Scientist: The target is a NUDIX domain-containing protein from Hydrotalea, possibly just one domain of it, and the binder is a 92-residue minibinder.

Target sequence: MKPTVYAAGGIVWNENDELLMLLRYGKWDLPKGHLLMNESYEQCALREVKEETGLKTLEITGSAGITHYEYFDNTLHQEAIKEIYWFEMKTITHLDVMPELKEQIEWIHWIQKDEIEKYLYNSYDNVRNILGKYVTKI

Starting binder: MTVNERTAGDHSLRVISSLVGDESEFEISFLDRGRLILAGRVRLESQSEVPDFIRLLRELVAFEIDDPRSLANLNRLIDALEEIMNAFFRAN

Where do they meet?

Colleague: The binder's fourth strand pairs with the target's backbone from Q104 to H109. Its first helix covers target W107, W28 and Y119, and its sheet meets the target loop from H94 to L101. All structures and binding effects here come from a structure prediction model, not from experiments.

Scientist: Each mutant is compared with the template, the best design so far. What about L36T with R43E? In the fourth strand, L36 touches target H94 and L95, while R43 lies against target L101 and pairs its backbone with Q104.

Colleague: This mutant is predicted to bind worse. T36 only grazes the target loop, and E43 keeps L101 but loses the backbone bonds to Q104. Either loss could be responsible, and a new salt bridge from binder R14 to target D96 apparently does not compensate.

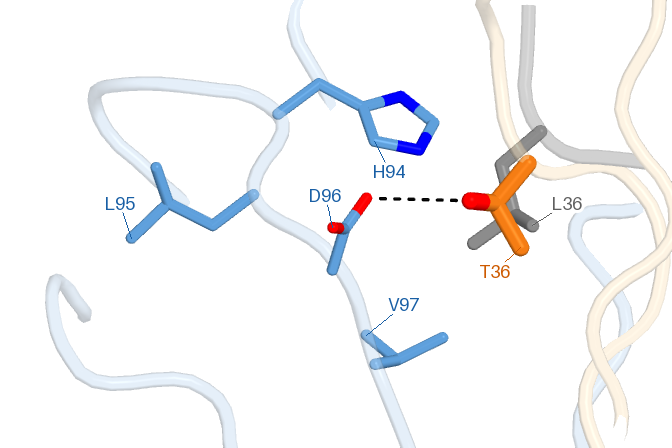
L36T beside target H94, L95, D96 and V97, with the old side chain gray, the new one orange and target residues blue. Dashes in these pictures mark polar contacts in a single prediction; some don't hold up in repeat predictions, and the text doesn't count them.

Scientist: And F30Y with L36Q? F30, in the third strand, touches target W107, and L36 rests against target H94 and L95.

Colleague: Predicted binding is weaker. Y30 has no steady partner. Q36 hydrogen-bonds to the backbone of target L95 and V97 but gives up H94. The new polar bonds may not repay the lost packing, though the two replacements cannot be judged separately.

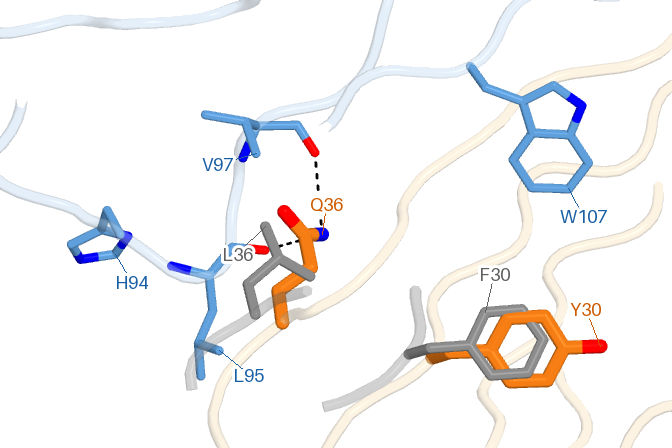
L36Q and F30Y with target H94, L95, V97 and W107.

Scientist: What does N92Q do? N92 ends the binder chain and has no lasting contact with the target.

Colleague: It is predicted to be harmless but brings no gain, so the template stays. Q92 finds no partner either, which probably explains why a longer amide matters so little.

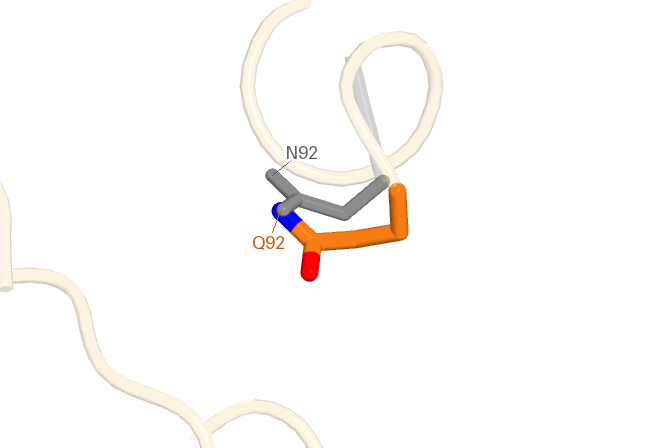
N92Q, with no target residue near enough to draw.

Scientist: How about R43F with F63D? R43 meets target L101 and Q104, and F63, in the first helix, leans on target K118 and Y119.

Colleague: That is expected to be a much weaker binder. It cannot be placed reliably on the target, so there are no new contacts to interpret. Exchanging an aromatic ring for a short carboxylate plausibly removes useful packing, but R43F may contribute too.

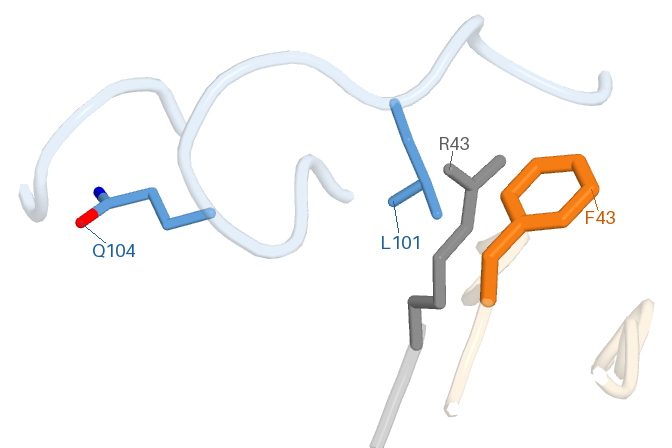
R43F with target L101 and Q104.

Scientist: Suppose F63D comes with A39G. F63 touches target K118 and Y119, while A39 touches target V97 and pairs its backbone with I108.

Colleague: Predicted binding is again far weaker, and the binder's placement is uncertain. Suspicion falls on the shared F63D, although it never appears alone. Glycine could also hurt by removing a methyl group and loosening the pairing strand.

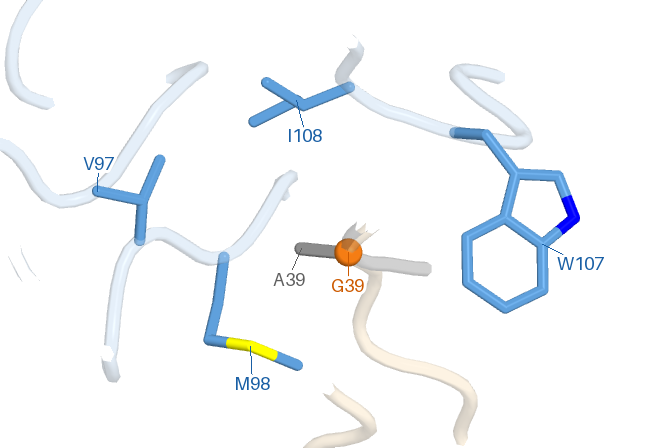
A39G with target V97, M98, W107 and I108.

Scientist: What happens with S29K and R35K? S29, in the third strand, just brushes target M98. R35 touches target N16 and H94 and forms a salt bridge with E18.

Colleague: The mutant is predicted to bind better, and it becomes the template. K29 lies along target M98 and hydrogen-bonds to the backbone of L95, while K35 retains E18 and H94. Elsewhere, binder F30 leaves target W107, and binder D66 is no longer near the like charge of target E115. The longer reach at position 29 is a plausible cause, but the credit belongs to the pair.

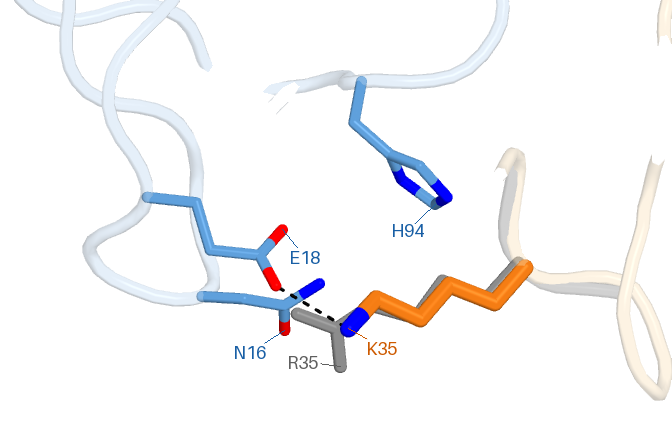
R35K with target N16, E18 and H94.

Scientist: With both lysines carried forward, what about V42I? V42 sits in the fourth strand against target I105.

Colleague: It is predicted to be harmful. I42 still touches I105, and binder F30 regains target W107, so the contacts do not explain the decline.

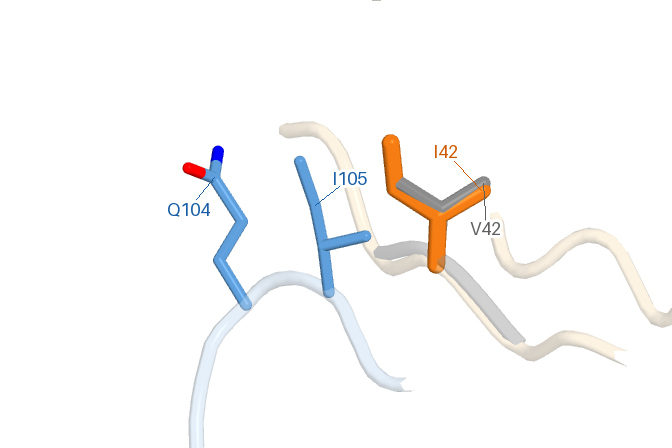
V42I with target Q104 and I105.

Scientist: And K35M? K35 pairs its charge with target E18 and touches H94.

Colleague: This is expected to be a weaker binder. M35 keeps H94, but the salt bridge is gone. Methionine offers similar length without the charge, which suggests that a positive group facing E18 is useful.

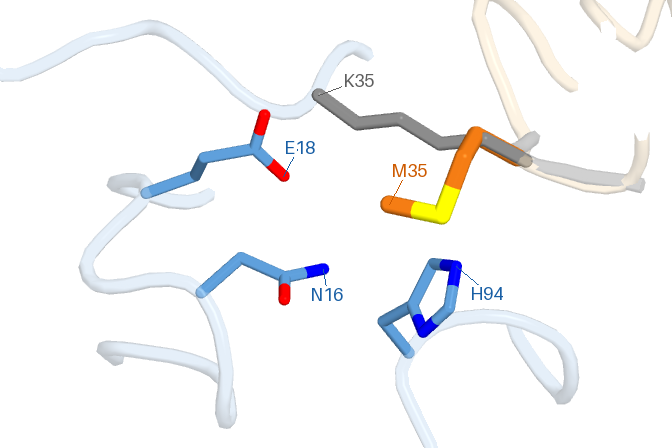
K35M with target N16, E18 and H94.

Scientist: What about E64L in the first helix? E64 hydrogen-bonds to target H109 and lies against both H109 and Y119.

Colleague: Predicted binding is much stronger, and L64 joins the template. The leucine gives up the hydrogen bond but still touches H109 and Y119, and it reaches target W28, as binder F63 now does too. These rings probably suit a nonpolar side chain better than a carboxylate, which is costly to pull out of water.

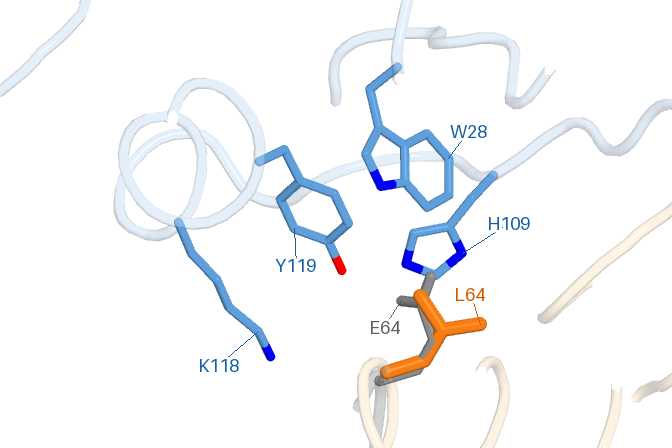
E64L with target W28, H109, K118 and Y119.

Scientist: On that template, how does R43L fare? R43 touches target L101 and bonds to Q104 through its backbone.

Colleague: It is predicted to bind about as well, and R43 stays. L43 preserves all those contacts. The backbone and the nonpolar part of the side chain seem to do the work here, with no need for a positive charge.

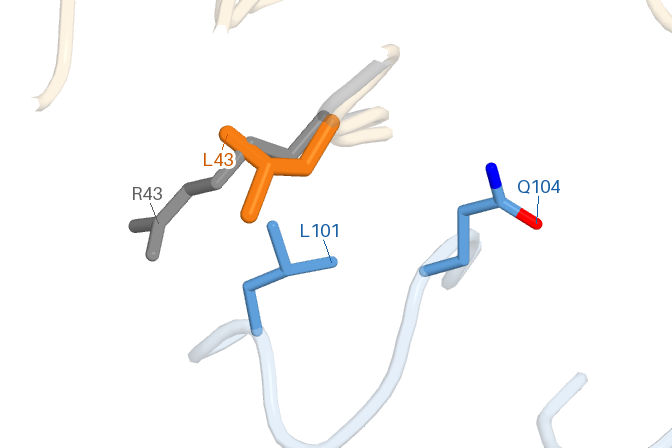
R43L with target L101 and Q104.

Scientist: What of E27L with L60Y? E27, in the third strand, touches target M98, and L60, in the helix, nestles among target L23, W28 and W107.

Colleague: Together they are predicted to be harmful. L27 keeps M98, while Y60 keeps L23 and W107 but loses W28. A larger, flat ring may fit that hollow less well than leucine, although an effect of E27L cannot be excluded.

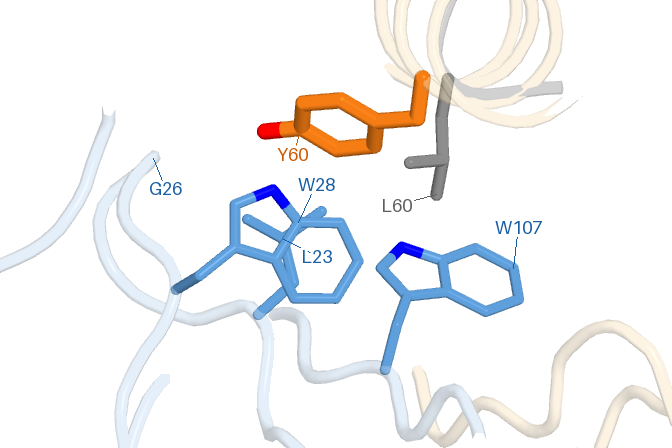
L60Y with target L23, G26, W28 and W107.

Scientist: And L64K? L64 is in contact with target W28, H109 and Y119.

Colleague: That mutant is predicted to bind far worse. K64 keeps H109, forms a salt bridge with target E115 and hydrogen-bonds to the backbone of W110. However, it leaves W28 and Y119, and binder I37 loses its backbone bond to target H109. Since leucine outdoes both glutamate and lysine, nonpolar packing appears to be worth more here than either charge.

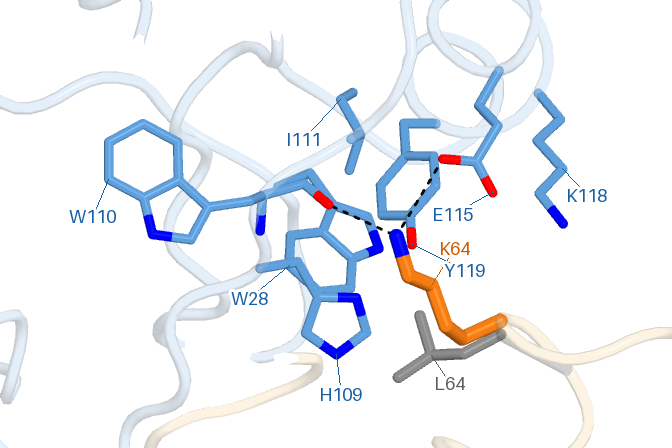
L64K with target W28, H109, W110, E115 and Y119.

Scientist: How about L38F with V42I? Both are in the fourth strand, L38 against target W107 and V42 against target I105.

Colleague: Predicted binding is much weaker. Both keep their partners, with F38 adding target H109 and I42 adding target Q104, so more contact need not mean a better fit. V42I alone does less harm on the earlier template, which suggests that the phenylalanine adds a penalty, perhaps through crowding.

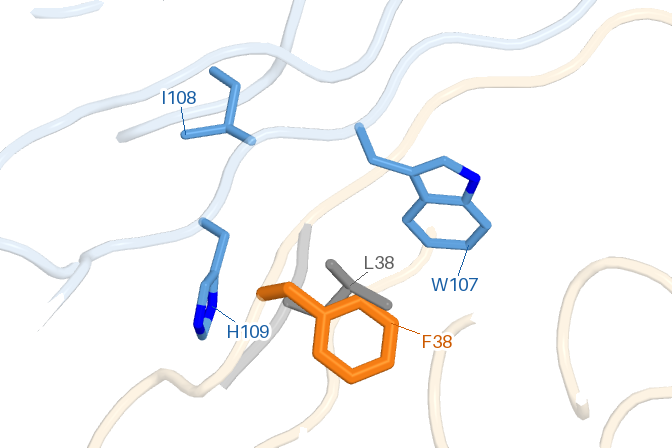
L38F with target W107, I108 and H109.

Scientist: What do I28L and K29D do in the third strand? I28 touches target W107, while K29 lies along target M98 and bonds to the backbone of L95.

Colleague: The result is expected to be a weaker binder. L28 still meets W107, but D29 only skims target V97 and M98. Aspartate is short and cannot donate a hydrogen bond to a backbone carbonyl as lysine can. That may explain the loss, though the altered branching at position 28 could also matter.

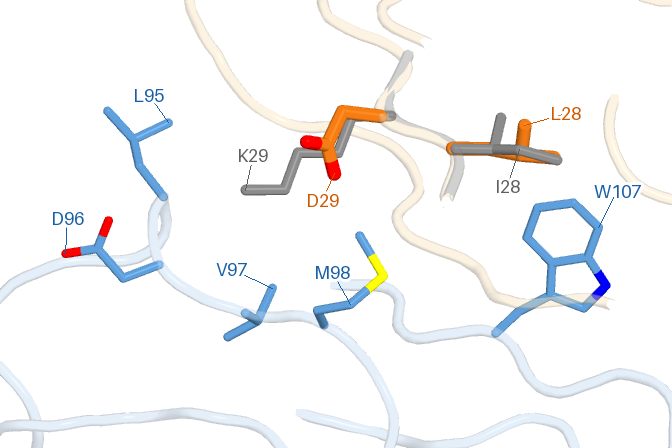
K29D and I28L with target L95, D96, V97, M98 and W107.

Scientist: And R41I? R41 touches target M98 and L101, hydrogen-bonds to the backbone of P99, and pairs its own backbone with E106.

Colleague: Predicted binding is essentially unchanged, so the template keeps R41. I41 loses M98 and the bond to P99, but rests against P99 and L101 and still pairs with E106. Isoleucine suits strands, and its packing may offset what is lost.

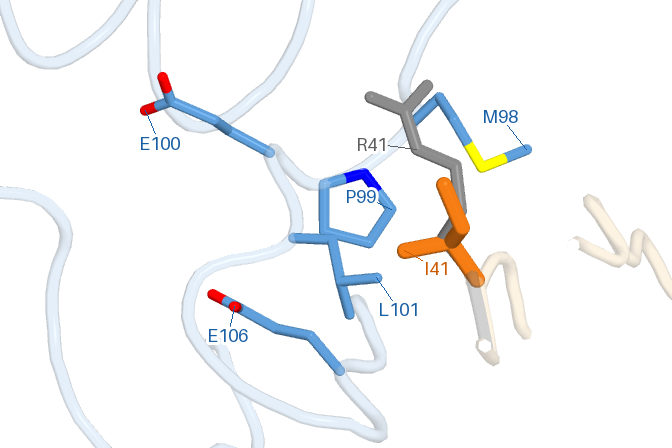
R41I with target M98, P99, L101 and E106.

Scientist: What about K29E with G40R? K29 engages target L95 and M98, and G40, in the fourth strand, has only glancing contact with target M98, P99, E106 and W107.

Colleague: The pair is predicted to be very harmful. E29 keeps M98 but loses the L95 bond and sits near the like charge of target D96. R40 presses against E106 and W107 and bonds to the E106 backbone. Meanwhile, binder R41 and R43 lose their backbone pairing with target E106 and Q104, and binder V42 leaves target I105. The bulky arginine may pry the strands apart, with repulsion at position 29 adding to the cost.

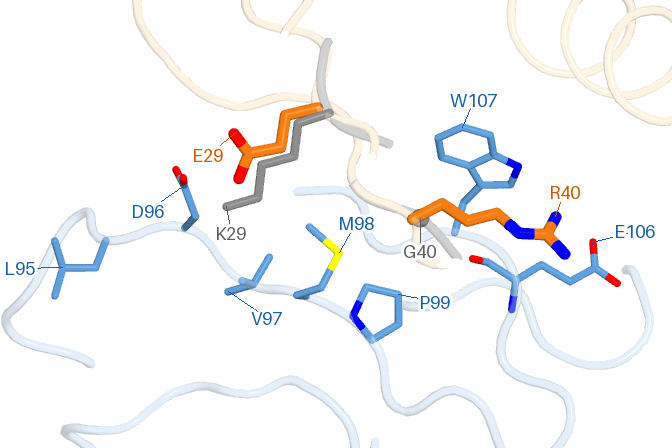
K29E and G40R with target L95, D96, M98, E106 and W107.

Scientist: Which design comes out best overall?

Colleague: The one carrying S29K, R35K and E64L. It is expected to be a much stronger binder than the starting design, and its interface is modelled with confidence.

Final binder: MTVNERTAGDHSLRVISSLVGDESEFEIKFLDRGKLILAGRVRLESQSEVPDFIRLLRELVAFLIDDPRSLANLNRLIDALEEIMNAFFRAN

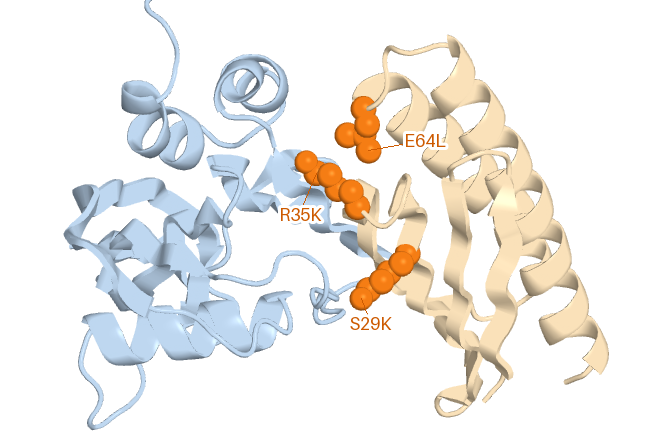
The final complex, with the target pale blue, the binder pale orange and the side chains from S29K, R35K and E64L as orange spheres.

Scientist: So what does this target want from a binder?

Colleague: The predictions favor an unbroken strand pairing, with the backbones of binder I37, A39, R41 and R43 bonded to target H109, I108, E106 and Q104. Positions 41 and 43 each accept an aliphatic side chain that preserves this pairing. They also favor well-fitted nonpolar cover: binder I28, L38, F53, L57 and L60 around target W107, and binder F63 and L64 against target W28 and Y119. Leucine at 64 is the clearest single gain. At the edge, they favor a positive charge at binder position 35 for target E18, and probably a long hydrogen-bond donor at 29 for the target's L95 backbone.

They argue against a charge at binder position 64, methionine at 35 and isoleucine at 42. Less certainly, because these replacements come in pairs, they disfavor acidic residues at 29, 43 or 63, polar ones at 36, glycine at 39, and extra bulk at 38, 40 or 60.